Fitting a minibinder to the surface of SsuB

How does a small protein hold on to a surface where greasy side chains, charges and exposed backbone lie side by side? That is the problem posed by this site on SsuB, the aliphatic sulfonates import ATP-binding protein from Oscillospiraceae. Covering nonpolar groups is usually favorable, but burying a polar group without a partner has a cost. All structures and binding changes here come from computation, and none has been measured.

Target sequence: MRLDNICKSYGEKAVLKDFSAVFANGGFSWIMGESGCGKTTLLRIIAGLEDFSGSISQVPSGGISMVFQEDRLFGALSALENCALVSDKSGCEIRKMLISTGLSEDDITRPAEVLSGGMKRRTAIVRAMCRSCGILLMDEPFRGIDSENRIKTAEMISHISGKTVIAVTHDVTDTELIGGSVLHMKKEIFE

Starting binder: MKYNLNGVEVDEEELKTLRELYYAALEALYAEGEDSEEVEEEFKKAEKALQEVLKEIKEEKEKQ

The predicted pose of the binder on its target:
Amino acid sequence: MRLDNICKSYGEKAVLKDFSAVFANGGFSWIMGESGCGKTTLLRIIAGLEDFSGSISQVPSGGISMVFQEDRLFGALSALENCALVSDKSGCEIRKMLISTGLSEDDITRPAEVLSGGMKRRTAIVRAMCRSCGILLMDEPFRGIDSENRIKTAEMISHISGKTVIAVTHDVTDTELIGGSVLHMKKEIFE
Amino acid sequence: MKYNLNGVEVDEEELKTLRELYYAALEALYAEGEDSEEVEEEFKKAEKALQEVLKEIKEEKEKQ
Repeated sequence: MRLDNICKSYGEKAVLKDFSAVFANGGFSWIMGESGCGKTTLLRIIAGLEDFSGSISQVPSGGISMVFQEDRLFGALSALENCALVSDKSGCEIRKMLISTGLSEDDITRPAEVLSGGMKRRTAIVRAMCRSCGILLMDEPFRGIDSENRIKTAEMISHISGKTVIAVTHDVTDTELIGGSVLHMKKEIFE
Repeated sequence: MKYNLNGVEVDEEELKTLRELYYAALEALYAEGEDSEEVEEEFKKAEKALQEVLKEIKEEKEKQ
């Protein structure tokens, strides 16, 4: 996937100015930068959720799945049901994925609203991975996950194949959990 | 194939409809961004709308 001269502004505030990048198709790419540098805006543009100037080319087929900034689970549904709602995978596969992130058999059948923040986050990651896609976008995927379950979740994610993955983070330790290219973004400063 | 969502049995076509509503809501909220009372209220409305569609599916099947 190739981005050429991407520009985006909100009123007079430019968020992206002539931004260009290449994300290897079938690869894992990190975008690292400080809060407010335009990482989330860039993901929204790639997802087709924001207007922009410039061009995006060499886009993988098969659609887009996302780990959003907020978990946005339906609280009355279980972790298993939240994933099944969007899934092309069997219930057996979904269950194995959820358990691989450190959730228990009891956790995955309870209403999502009673889960801890870290359990909800891991559920949202599995939900995104259950949807068939050519591109997986992740907005700070490991936020709110403890160190032990972060390792388990990263290992589950690392088994992805045949997808183009683009993840944003402000935490360098995230980039050490899953190998891939790292693009550093700087905050735009206008005078 | 049939699926069970919050005690409601749904077929593949019904699941596809629910999926589109659910994911469209998630994408719309992400496009608007941030953690705000307005975004939280919109998400609650989306959850309620999904529950109403599940209820309609259940009621329609009970007529048969």

The 64-residue binder meets the site mainly through two helices. Each mutant is built on the best design so far, called the template, and compared with it. Substitutions are always in the binder.

1. Q: What happens with Tyr23→Glu/Tyr30→Trp/Phe43→Ala? A: The mutant ranks worse, and the binder shifts position. Glu23 forms a salt bridge with target Arg131 but gives up tyrosine's hydrogen bond to the Met66 backbone. Trp30 lies against target Phe68 and Arg131, without the old hydrogen bonds to Arg44 and Asp139. Ala43 no longer reaches target Arg72, Leu73 or Phe74. Any of these losses could matter, and the starting design remains the template.

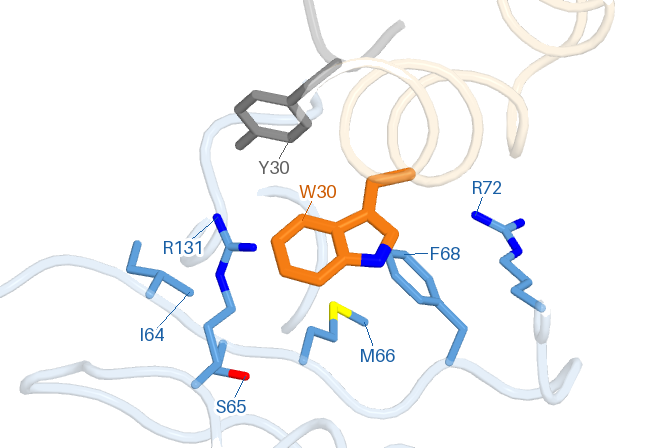
Tyr30→Trp near target Met66, Phe68 and Arg131, with the old binder laid onto the new pose; in close-ups the old side chain is gray, the new one orange and target residues blue. Dashes in these pictures mark polar contacts in a single prediction; some don't hold up in repeat predictions, and the text doesn't count them.

2. Q: How does Leu50→Phe fare? A: Predicted binding is improved. From the second helix, leucine touches only target Phe74, whereas phenylalanine also reaches Leu77 and Leu85. The larger ring probably covers this nonpolar patch more fully, outweighing some packing lost along the first helix. This mutant becomes the template.

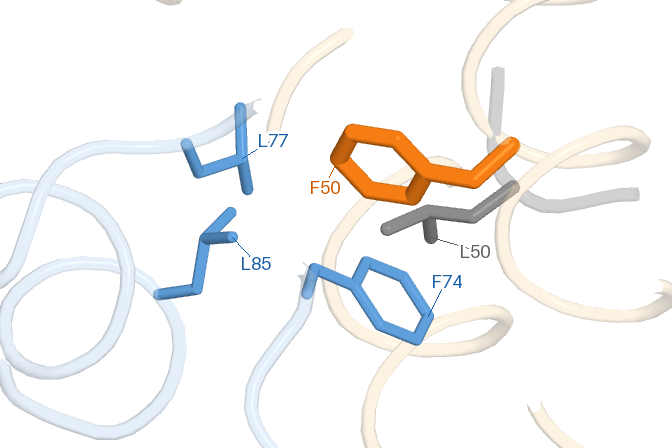
Leu50→Phe with target Phe74, Leu77 and Leu85.

3. Q: What about Phe43→Ala/Glu47→Trp/Gln51→Phe, all on the second helix? A: The predicted loss is large, and no reliable binding arrangement emerges. In the template, Phe43 rests on target Arg72, Leu73 and Phe74, Glu47 hydrogen-bonds to the Gly75 backbone, and Gln51 only grazes Ala76 and Leu77. Removing one ring and adding two may spoil the fit along this loop, but the effects cannot be separated.

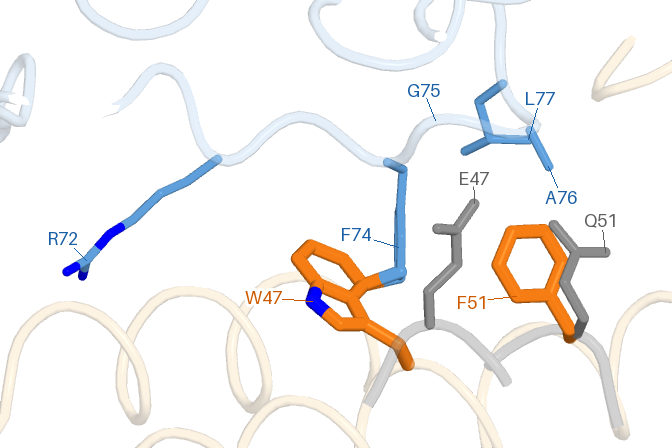
Glu47→Trp and Gln51→Phe beside target Phe74, Gly75, Ala76 and Leu77.

4. Q: What does moving a hydroxyl do, in Tyr23→Phe/Phe43→Tyr? A: It is expected to hurt. Phe23 keeps its contact with target Arg131 and adds Val86. Tyr43 gains a hydrogen bond to the backbone of target Arg72 but loses touch with Leu73. That looks like a fair exchange, so the contacts do not clearly explain the result.

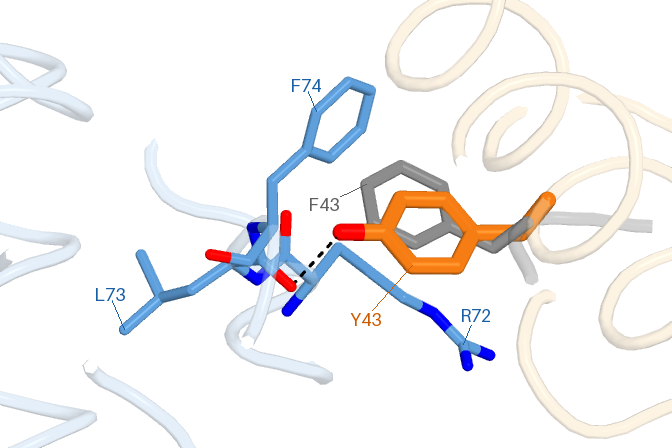
Phe43→Tyr with target Arg72, Leu73 and Phe74.

5. Q: Does Glu27→Gln make a difference? A: Predicted binding is essentially unchanged. The template's Glu27, on the first helix, forms a salt bridge with target Arg131, while neutral glutamine merely brushes Leu49. The ion pair seems to add little, perhaps because water competes for both charges. Glu27 stays.

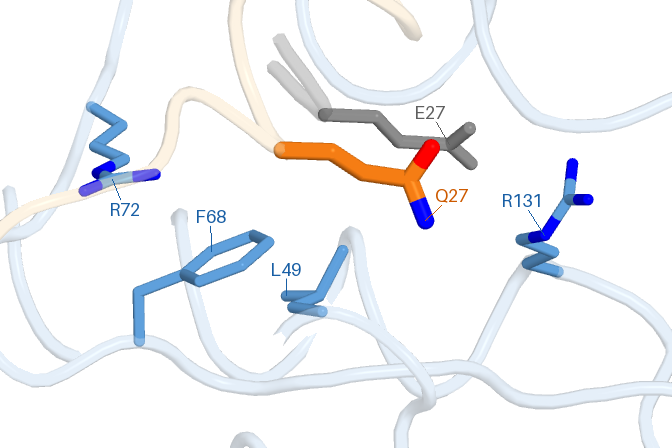
Glu27→Gln near target Leu49, Phe68, Arg72 and Arg131.

6. Q: What comes of Arg19→Ile/Leu26→Glu/Glu47→Tyr? A: This is expected to be a much weaker binder, and it cannot be placed with confidence. Isoleucine cannot reproduce Arg19's salt bridge with target Asp88. Glu26 puts a charge where leucine lies against target Arg127, and Tyr47 replaces the carboxylate that binds the Gly75 backbone. Each is a plausible cause.

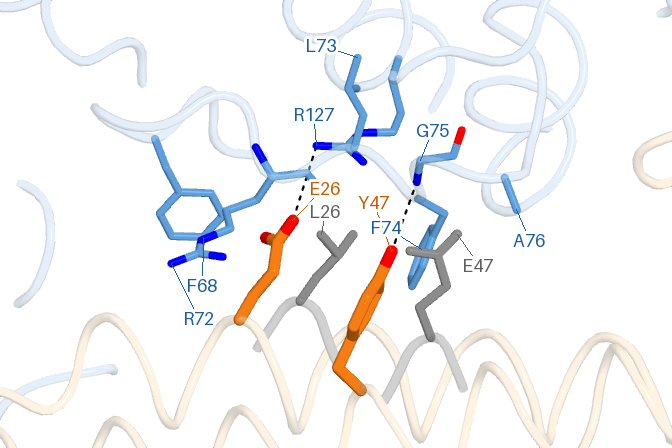
Glu47→Tyr and Leu26→Glu near target Phe68, Phe74, Gly75 and Arg127.

7. Q: How does Asn6→Tyr/Glu27→Arg/Glu47→Leu compare? A: It ranks far worse, with no dependable model of the complex. The template's Asn6 sits in a loop, touching target Leu77 and hydrogen-bonding through its backbone to Glu81. Arg27 could repel target Arg131, and Leu47 has no polar group to offer Gly75. The share of each is unknown.

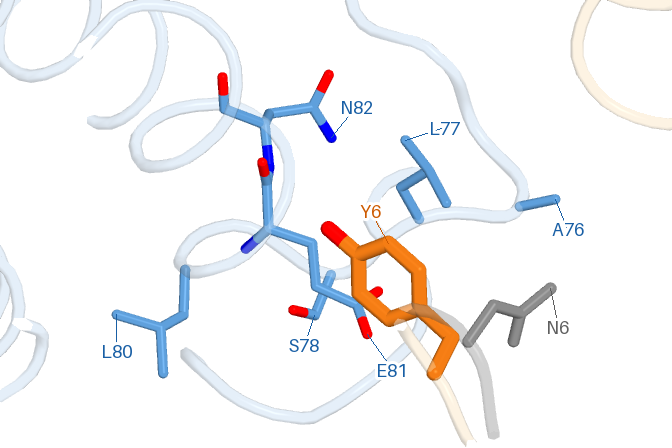
Asn6→Tyr near target Leu77 and Glu81, with the mutant laid onto the earlier design's pose.

8. Q: What is the effect of Tyr30→Arg? A: The substitution is expected to help. In the template, Tyr30 lies on target Leu49, Met66 and Phe68, and its backbone hydrogen-bonds to Arg44. Arginine instead forms a salt bridge with target Glu70, despite the like charges of Arg44 and Arg72 nearby. Binder Leu26 also gains contact with target Arg72, and binder Val39 with Glu70, so the benefit may come partly from the neighbors settling in. Arg30 is carried forward.

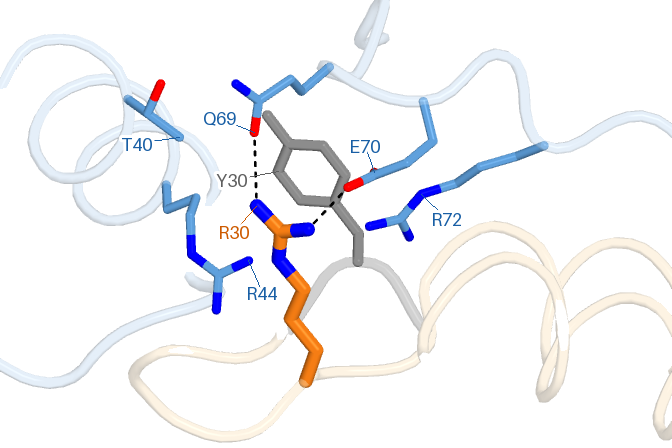
Tyr30→Arg among target Arg44, Glu70 and Arg72, with the old binder laid onto the new pose.

9. Q: What follows from Leu15→Phe/Ala46→His? A: The pair gives a predicted gain. On the first helix, Leu15 hardly reaches target Leu85, but Phe15 rests against it. Position 46 only skims target Phe74, before and after. The added nonpolar contact is the more visible explanation, though neither substitution is tested alone. Both join the template.

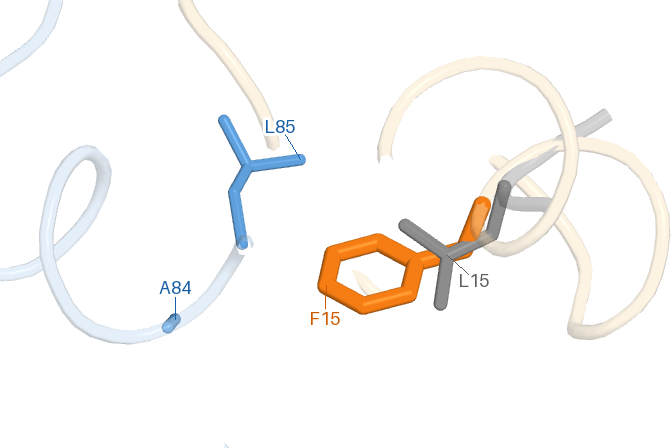
Leu15→Phe beside target Ala84 and Leu85.

10. Q: And Ala25→Val/Glu47→Lys? A: Predicted binding is sharply reduced, and the binder's position becomes uncertain. Ala25 sits against target Phe74, where branched valine may be too bulky. In this template, Glu47 accepts hydrogen bonds from the backbone of target Gly75 and Ala76, a job that lysine's positively charged amine cannot do. Either change could be responsible.

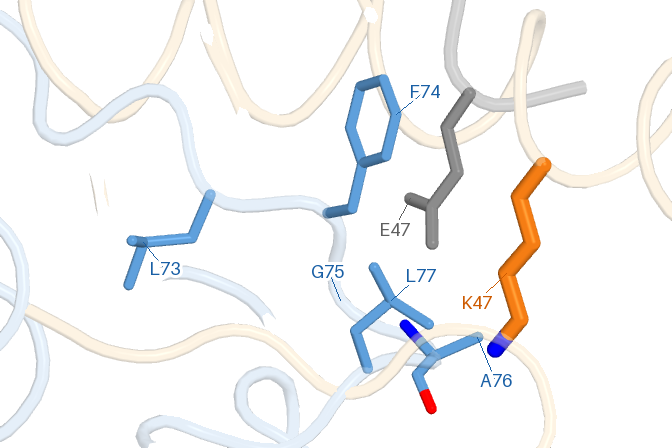
Glu47→Lys near target Phe74, Gly75 and Ala76, with the mutant laid onto the earlier design's pose.

11. Q: Where does Asn6→Lys/Leu18→Tyr/Tyr23→Trp land? A: It ranks far worse and yields no trustworthy bound structure. In the template, Asn6 makes its backbone hydrogen bond to target Glu81, Leu18 just reaches Leu85, and Tyr23 lies against Val86 and hydrogen-bonds to Arg131. Bigger rings at 18 and 23 might crowd the first helix's binding face, but that is conjecture.

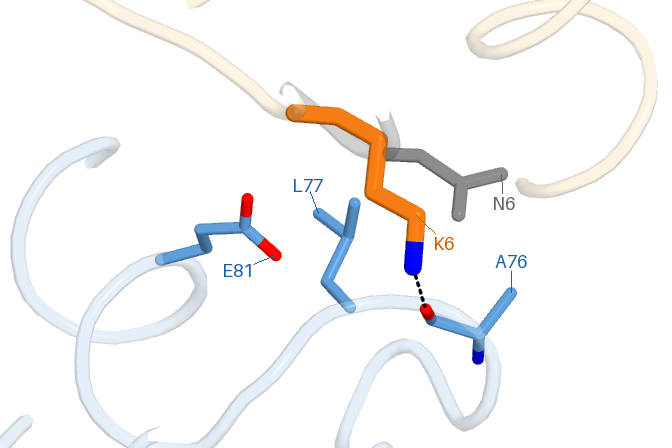
Asn6→Lys near target Ala76, Leu77 and Glu81.

12. Q: What results from Tyr23→Ile/Asp35→Asn/Val39→Ala? A: This mutant is expected to be a stronger binder. Ile23 only grazes target Val86 and Arg131, giving up tyrosine's hydrogen bond, and Ala39 loses valine's contact with Glu70. In the binder's loop, Asn35 hydrogen-bonds to target Gln69, where aspartate had no stable partner. Binder Arg30 now lies on target Leu49 and bonds to the Ala47 backbone. Smaller side chains and one less negative charge may let the binder seat better, though no single substitution can be credited. All three are kept.

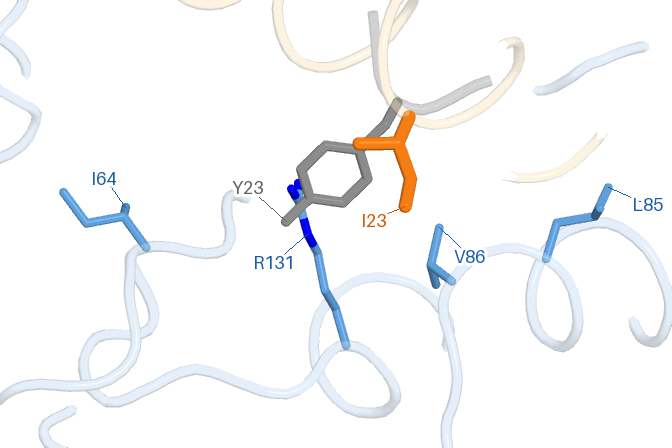
Tyr23→Ile near target Leu85, Val86 and Arg131.

13. Q: What does Phe15→Tyr/Arg30→Phe/Glu34→Gly do? A: The ranking stays about level. Tyr15 meets target Leu85 just as phenylalanine does. Phe30 trades arginine's hydrogen bond to target Ala47 for broader packing that takes in Ile64. Gly34 gives up hydrogen bonds to target Gln69 and Arg72, but also removes a negative charge near Asp139. Gains and losses may cancel, and the template stands.

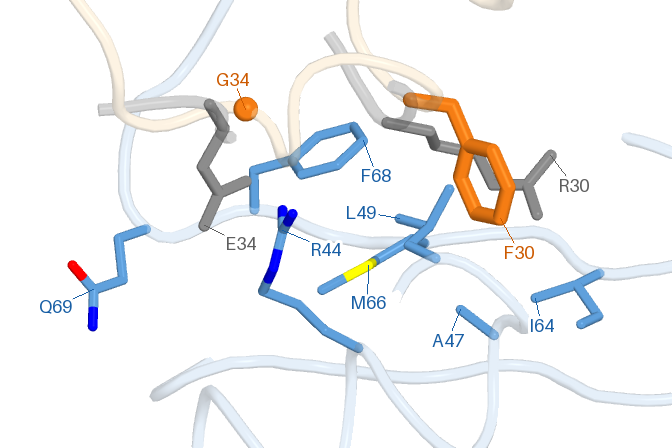
Arg30→Phe and Glu34→Gly near target Ala47, Ile64, Phe68 and Gln69.

14. Q: What does Glu47→Leu do on its own? A: It brings a large predicted loss. Leucine still touches target Phe74, but the hydrogen bond to the Gly75 backbone disappears. A nonpolar side chain here probably covers a backbone NH without satisfying it. This suggests that replacing Glu47 also contributes to the losses of mutants 3, 6, 7 and 10.

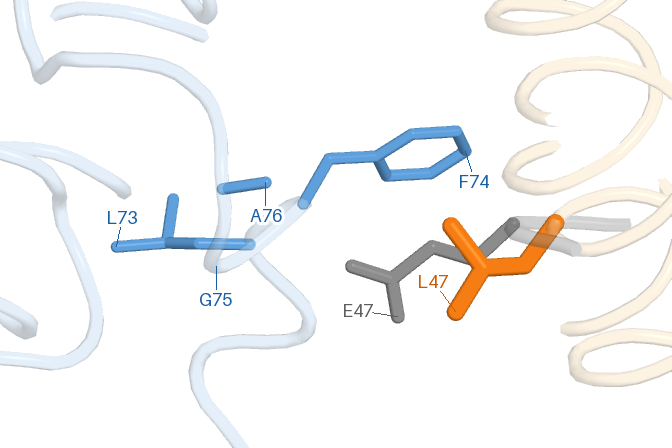
Glu47→Leu beside target Leu73, Phe74, Gly75 and Ala76.

15. Q: How does Tyr22→Thr turn out? A: Predicted binding is reduced. From the first helix, Tyr22 nestles among target Phe74, Leu77, Leu85 and Val86 and hydrogen-bonds to Asn82 and Arg127. Threonine retains only Phe74 and Leu85. It has a hydroxyl too, but is apparently too short to fill the space or reach those polar partners.

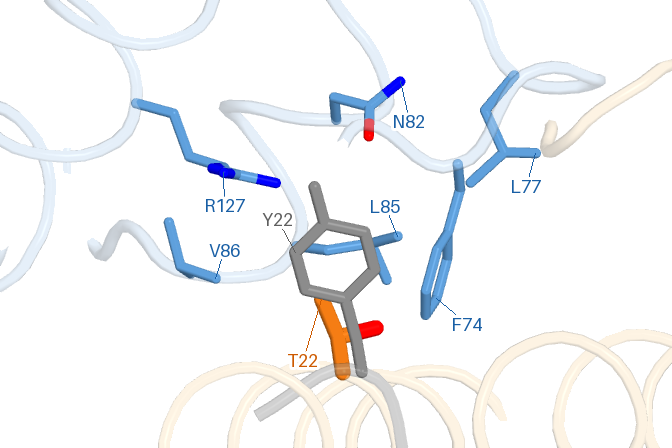
Tyr22→Thr among target Phe74, Leu77, Asn82, Leu85, Val86 and Arg127.

16. Q: What happens with Glu47→Ser? A: The mutant ranks worse, though by less than the leucine version. Serine also keeps contact with target Phe74 and loses the bond to Gly75, while contacts along the first helix reshuffle. Being small and polar, it may leave that backbone open to water, which would soften the penalty.

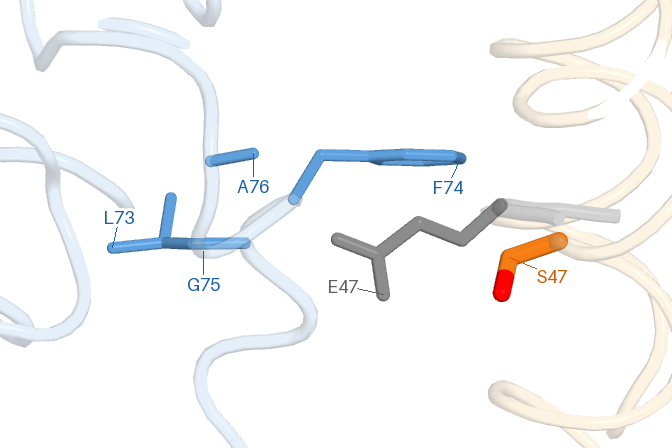
Glu47→Ser beside target Leu73, Phe74, Gly75 and Ala76.

17. Q: What is the outcome of Tyr22→Gln/Glu40→Gln/Phe50→Trp? A: The combination is expected to hurt badly, and no convincing complex is found. Gln22 removes the well-connected tyrosine ring, and Gln40 cannot keep glutamate's salt bridge with target Arg72. Trp50 may overfill the patch formed by target Phe74, Leu77 and Leu85. Mutant 15 makes position 22 a suspect, without clearing the other two.

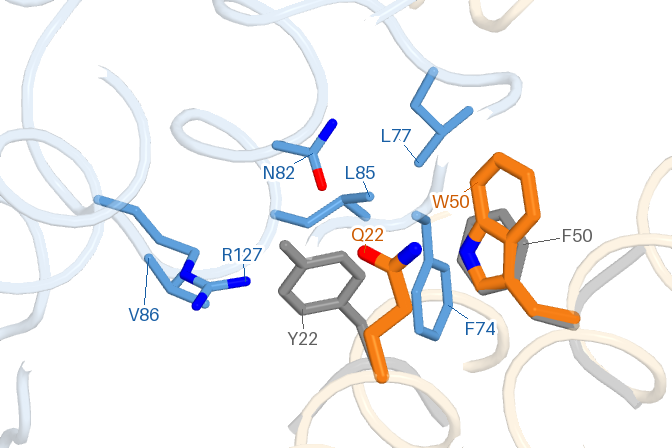
Tyr22→Gln and Phe50→Trp near target Phe74, Leu77, Leu85 and Arg127, with the mutant laid onto the earlier design's pose.

The best design overall is mutant 12, which carries Leu15→Phe/Tyr23→Ile/Tyr30→Arg/Asp35→Asn/Val39→Ala/Ala46→His/Leu50→Phe. It ranks far better than the starting binder, and its interface is predicted with confidence.

Final binder: MKYNLNGVEVDEEEFKTLRELYIAALEALRAEGENSEEAEEEFKKHEKAFQEVLKEIKEEKEKQ

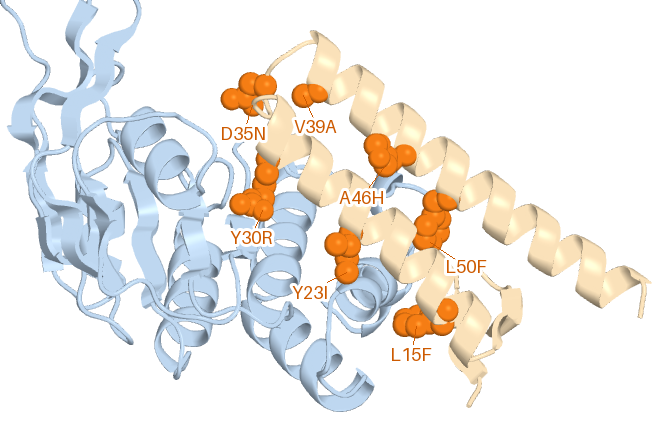
The whole final complex, with the target pale blue, the binder pale orange and side chains that differ from the start as orange spheres.

So what does SsuB want from a binder? The predictions favor aromatic cover for the target's Phe74, Leu77 and Leu85. Binder Phe50 supplies it, as does Tyr22, whose hydroxyl also reaches target Asn82 and Arg127. Binder Phe15 and Phe43 extend that cover, although their support comes only from combined substitutions. Beside this patch, the predictions favor glutamate at binder position 47 to pair with the backbone of target Gly75.

Elsewhere there seems to be more latitude. Arginine ranks better than tyrosine at binder position 30, the charge at 27 appears dispensable, and Ile23, Asn35 and Ala39 are favored as a group. The clearest things to avoid are replacing Glu47, especially with a nonpolar side chain such as leucine, and shrinking Tyr22.